# Mutating a minibinder against GTP-binding protein 8

The target is GTP-binding protein 8 from Mucorales.

Target sequence: MDQAPDLQGRPEVAFVGRSNVGKSTLINTLTNNSKLVKTSSKPGHTRLLNFFNLGNQLTLVDMPGYGYRSKAEWGDLILDYLNTRRQLKRLFLLIDPVAGIKETDKMLIKQLDIQAVSFQVILTKRDKLSDEEFHRSRSSIEEYLAEESICCYPQLLVTGKKRKSKPGDAEYMEQELTRVKCAILSAAQLI

Starting binder: MESLAERYKKFFRKALKKLGKEKIAEQLAAYIVEIYLEGLADGKSEEEILKLIKEIIEIFEEA

Here is the predicted structure of the unmutated complex.
């Protein structure tokens, strides 16, 4: 068995964010409800990344959340990844709009800019906010990104659970998920 | 508040300066496809979308 994935020529996208931002839920959804957040790297190893193959055409990389380990350990992990994975086409930074951009997010954004890494933001947990609350939080986050980042693609993406109590919400959330899938596939040049 | 079209152009100018032309070229086709598809989903005319794409290509070529 290959101890490290052989990913030559296969495009790669990565997902990163604070612990409990909703990343595992999104990755499970993207793997088409096979319920495969693929097998973990072992805890305590220098390789804590999870690799998932989708259709033998694309690799999804799940980074551990940056509230999980010490800042130094997580910083070393992300820098090592960014310096070694040339097949990385785009990094998706997940931000919870309920919490907004936190200092740990700002530190990562600065590091992505220093490393000249293209990234795009996904706002998670749309279902936790009213339309008015979401619009305010989204606008605040967009303003920060426009003023304080260099490498952030300006189109924001949105995810969240479908709300049974809101008419049309299932269709809305499905459309937003389709936009996420399109961004991943186009970054990978599969469409 | 800036339009999305102006934010795209501002992004490409900043990203070309910081990331370099080679890095942006790797993703340029993806960005163009995404801009086109998102513009259609937002109800913009194809003419308006293609005008933005042409401007972005000009920014890229001038870098």

Every structure and outcome here is a computed prediction, with no measured affinity behind it.

## Round 1: R7Y

Binder R7, on helix 1, forms a salt bridge with target E142. The binder with R7Y should bind less avidly than the starting design, which remains the current lead. The variant has no reliable modelled position, but a likely cost is that neutral tyrosine cannot replace the charge pair.

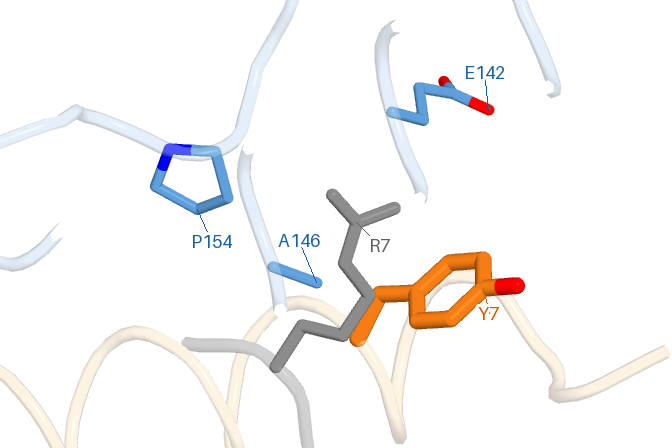
R7Y beside target E142, A146 and P154, with the old side chain gray, the new one orange and target residues blue. Each close-up shows one of several predicted models, with close polar atoms joined by dashes; the discussion ignores those that don't recur across predictions.

## Round 2: Y8F and Q27Y

Binder Y8 rests against target Y153 and P154, while Q27, on helix 2, hydrogen-bonds to the backbone of target A187. Together, Y8F and Q27Y make for a worse predicted binder and are dropped. The modelled complex is too uncertain to show whether the missing hydroxyl or the added ring is responsible.

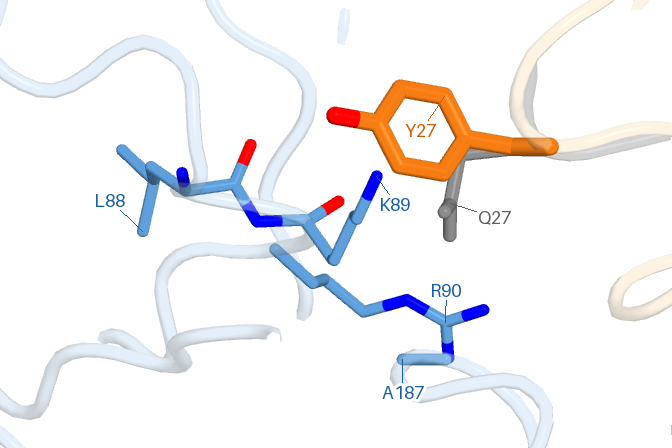
Q27Y overlaid on the earlier design's pose, near target K89, R90 and A187.

## Round 3: A30R

Binder A30 sits against target S186. In the prediction, A30R seems to hurt binding, so alanine stays. No dependable contacts emerge, though a long, charged side chain may fit poorly where a methyl group sat.

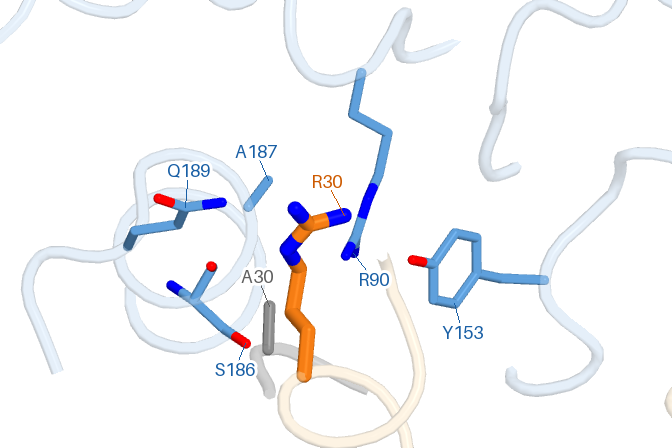
A30R with target R90, Y153, S186 and A187.

## Round 4: Q27I

Binder Q27, with its hydrogen bond to the backbone of target A187, now changes alone. With Q27I, the binder should bind less avidly than the current lead, which stands. Its placement is unresolved, but isoleucine's side chain cannot hydrogen-bond, which may explain the loss.

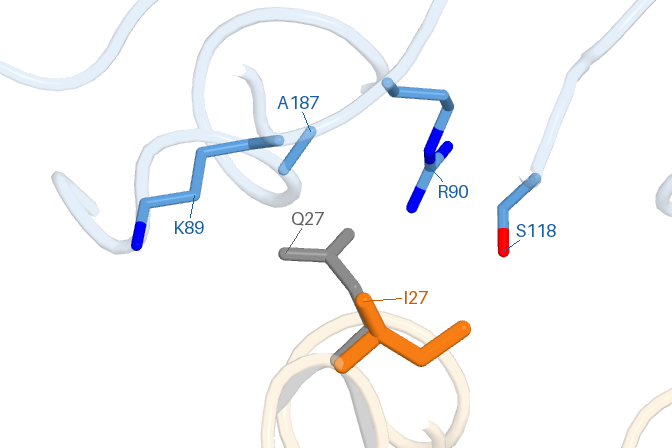
Q27I overlaid on the earlier design's pose, near target K89, R90, S118 and A187.

## Round 5: A30S and A41F

On helix 2, binder A30 touches target S186, and binder A41 only grazes target R179. A30S and A41F make for a better predicted binder, and both carry forward.

S30 hydrogen-bonds with target S186, and F41 lies across target Q175, T178, R179 and C182, although binder Y31 loses a backbone hydrogen bond to target Y153. Even polar side chains offer carbon surfaces to an aromatic ring, so F41 plausibly buries more of this target helix. With both mutations arriving together, neither can claim the gain alone.

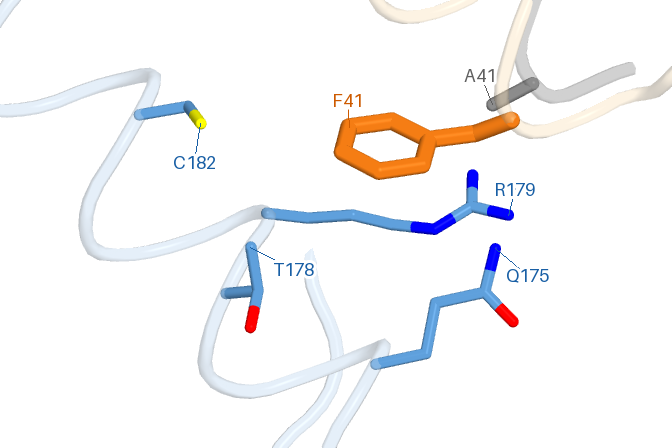
A41F with target Q175, T178, R179 and C182.

## Round 6: Q27R and E34A

In the current lead, Q27 only brushes target K89, A187 and Q189. Binder E34 forms a salt bridge with target R90, touches target Y153 and hydrogen-bonds to target S186. As modelled, Q27R with E34A seems to help binding, and both are kept.

R27 hydrogen-bonds to the backbone of target A116 and leans on target S118, while A34 still touches target Y153. Binder L19 gains contact with target I150, and binder V33 with target S186 and I191. Meanwhile, binder S30 loses its hydrogen bonds to the target, and binder F11 leaves target Y153. Arginine's reach and alanine's small size may let the binder settle differently, outweighing the lost salt bridge.

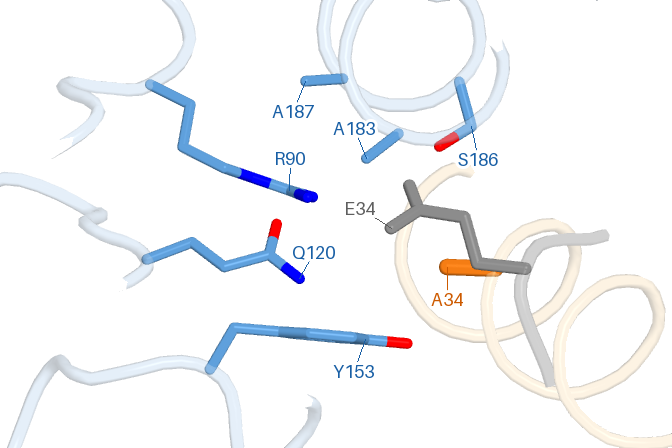
E34A with target R90, Y153 and S186.

## Round 7: F11W

Binder F11, on helix 1, nestles against the target loop at C151, C152 and P154. The binder with F11W should bind far less avidly than the current lead, so phenylalanine stays.

W11 hydrogen-bonds to the backbone of target C152 and touches target Y153, but leaves target C151. Binder L19 also loses target I150, while binder E38 gains a salt bridge with target R179. The larger ring may disturb the fit along the loop, but these contacts do not explain so large a drop.

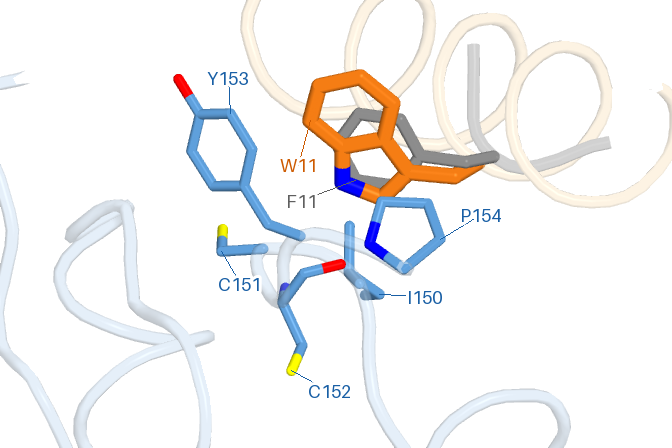
F11W with target I150 through P154.

## Round 8: R27Q and F41A

Binder R27 engages target A116 and S118, and binder F41 covers target Q175, T178, R179 and C182. Reverting both, with R27Q and F41A, makes for a far worse predicted binder, and the current lead holds. The variant has no trustworthy placement. At least one of these larger side chains appears important, since A30S and E34A cannot sustain the gains by themselves.

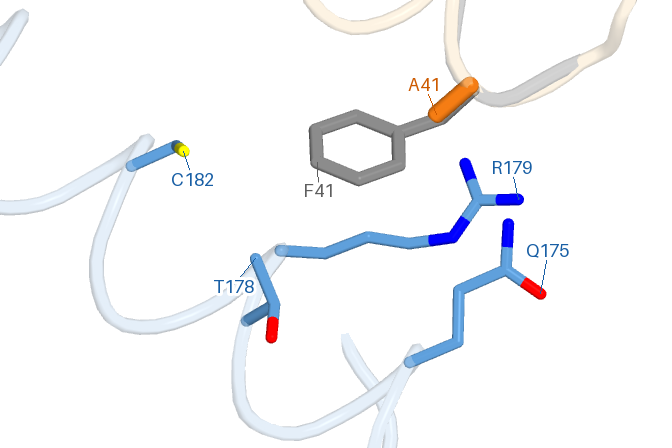
F41A overlaid on the earlier design's pose, near target Q175, T178, R179 and C182.

## Round 9: Y31E and F41R

Binder Y31 meets target Y153 through packing and a backbone hydrogen bond, while binder F41 lies along the target helix around R179. The prediction for Y31E with F41R is that the pair seems to hurt binding badly, so neither is kept. No clear bound arrangement emerges. Replacing rings with charges probably sacrifices packing, and target R179 might repel the new arginine.

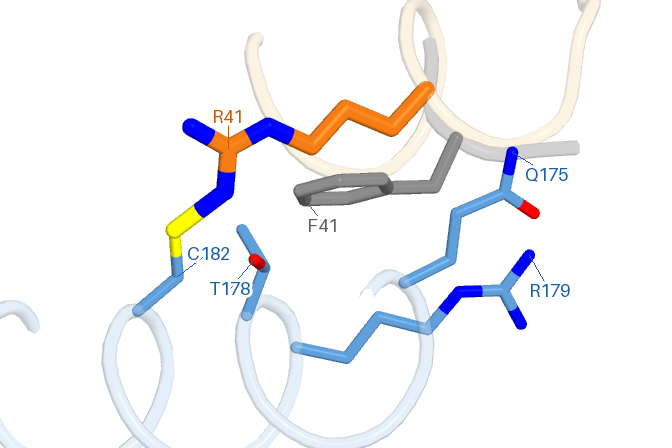
F41R with target Q175, T178, R179 and C182.

## Round 10: Y8V

Binder Y8 rests against target Y153 and P154 and now hydrogen-bonds to the former. With Y8V, the binder should bind much less avidly than the current lead, so tyrosine remains. The new contacts are uncertain, but valine may be too short to reach the loop, and its beta-branched shape suits helices less well.

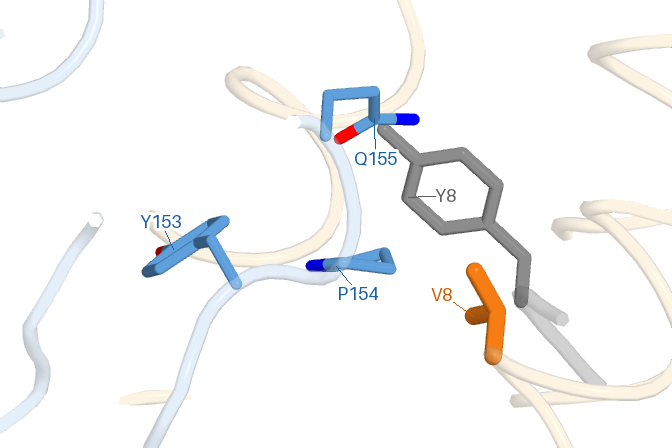
Y8V with target Y153, P154 and Q155.

## Round 11: L4F

Binder L4, early in helix 1, has no consistent contact with the target. L4F makes for a better predicted binder and joins the current lead.

F4 makes no lasting contact either. Elsewhere, binder R27 trades packing against target S118 for a hydrogen bond to it, and binder V33 loses target S186 and I191. An indirect effect on the binder's helices is possible, but the contacts give no clear explanation.

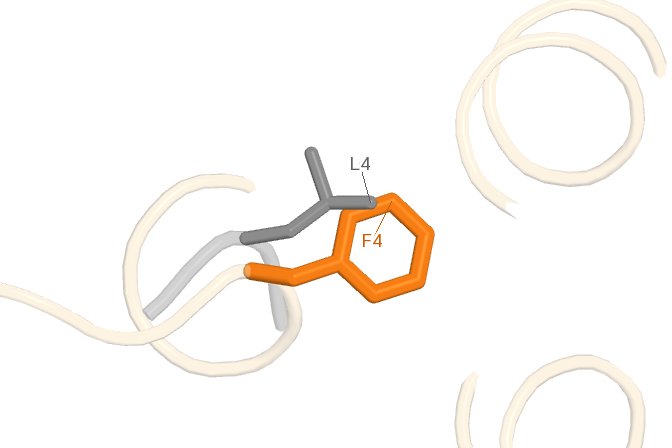
L4F, with no target residue close enough to draw.

## Round 12: E2L

Binder E2 sits in the N-terminal loop without a regular target partner. As computed, E2L seems to help binding, and it carries forward.

L2 likewise finds no partner, though binder K14 gains a hydrogen bond to the backbone of target E147. Removing a negative charge might ease the approach to this acidic stretch of the target, but no direct contact accounts for the gain.

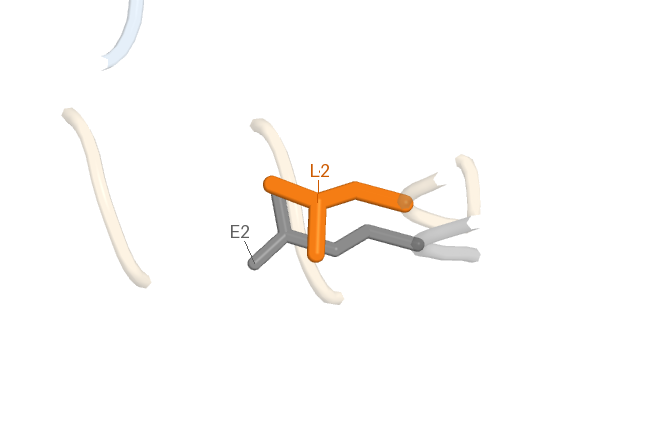
E2L, with no target residue near enough to show.

## Round 13: K14Q and A15L

On helix 1, binder K14 hydrogen-bonds to the backbone of target A146, E147 and S149 and lies against target I150, which binder A15 just skims. The binder with K14Q and A15L should bind far less avidly than the current lead, and both are discarded.

The modelling cannot place this variant with confidence. Lysine's charge suits the carbonyls exposed at the end of a target helix, so shorter, neutral glutamine may serve poorly. Leucine could also crowd the adjoining loop.

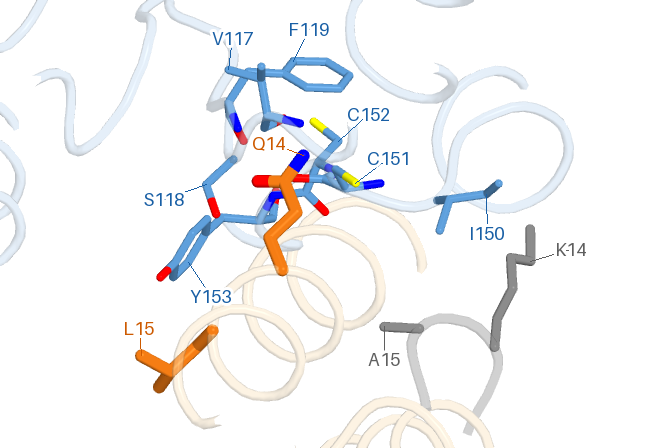
K14Q and A15L overlaid on the earlier design's pose, near target V117 through F119 and I150 through Y153.

## Round 14: L37H

Binder L37, on helix 2, touches target C182. L37H makes for a worse predicted binder and is set aside. H37 keeps that contact and adds target I191, but binder F41 loses target Q175. The more polar histidine may suit this greasy patch less well, or nudge the phenylalanine one turn away.

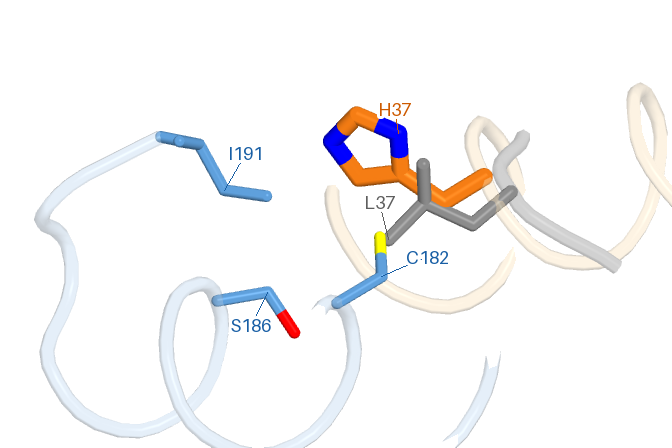
L37H with target C182, S186 and I191.

## Round 15: Y8I and F41K

Binder Y8 leans on target P154, and binder F41 covers target Q175, T178, R179 and C182. In the prediction, Y8I with F41K seems to hurt binding severely, leaving the current lead unchanged. No reliable complex emerges and the two effects cannot be separated, but the result fits earlier losses when either ring is removed.

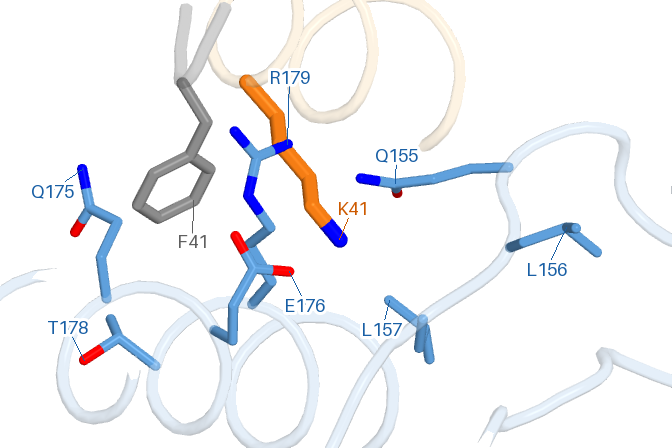
F41K overlaid on the earlier design's pose, near target Q155, Q175, T178 and R179.

## The final design

The best design comes from round 12 and carries E2L, L4F, Q27R, A30S, E34A and A41F. It is predicted to bind far better than the start, with a confidently modelled interface.

Final binder: MLSFAERYKKFFRKALKKLGKEKIAERLASYIVAIYLEGLFDGKSEEEILKLIKEIIEIFEEA

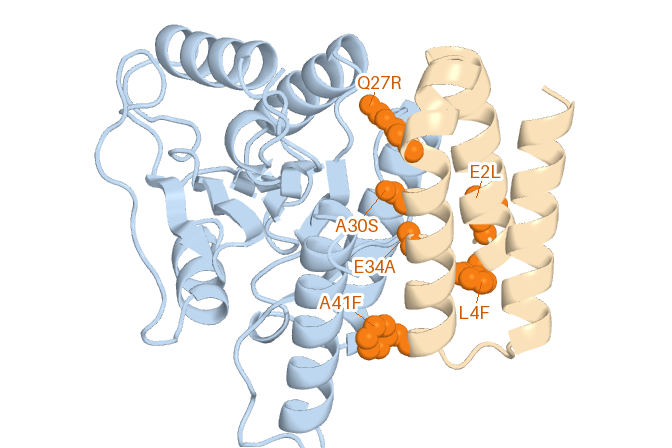
The final complex, with the target pale blue, the binder pale orange and side chains that differ from the start as orange spheres.

## What this target wants

Along the target loop from I150 to P154, the predictions favor aromatic and hydrophobic packing from binder Y8, F11, L19 and Y31. They also favor keeping binder K14, which reaches the backbone around target A146 to S149, with a small neighbor at position 15.

Against the target helix around C182, they favor leucine at binder position 37 and phenylalanine at 41, though the latter's gain comes together with S30. A long hydrogen-bond donor at binder position 27, reaching target A116 and S118, is favored jointly with alanine at 34. Salt bridges from binder K10 to target E147 and binder D42 to target R179 appear in the model but are untested. Hydrophobic residues at binder positions 2 and 4 help for unclear reasons.

In the binder, the predictions argue against removing the rings at 8 and 41, enlarging F11 to tryptophan, or placing tyrosine at 7, isoleucine at 27, arginine at 30 or histidine at 37.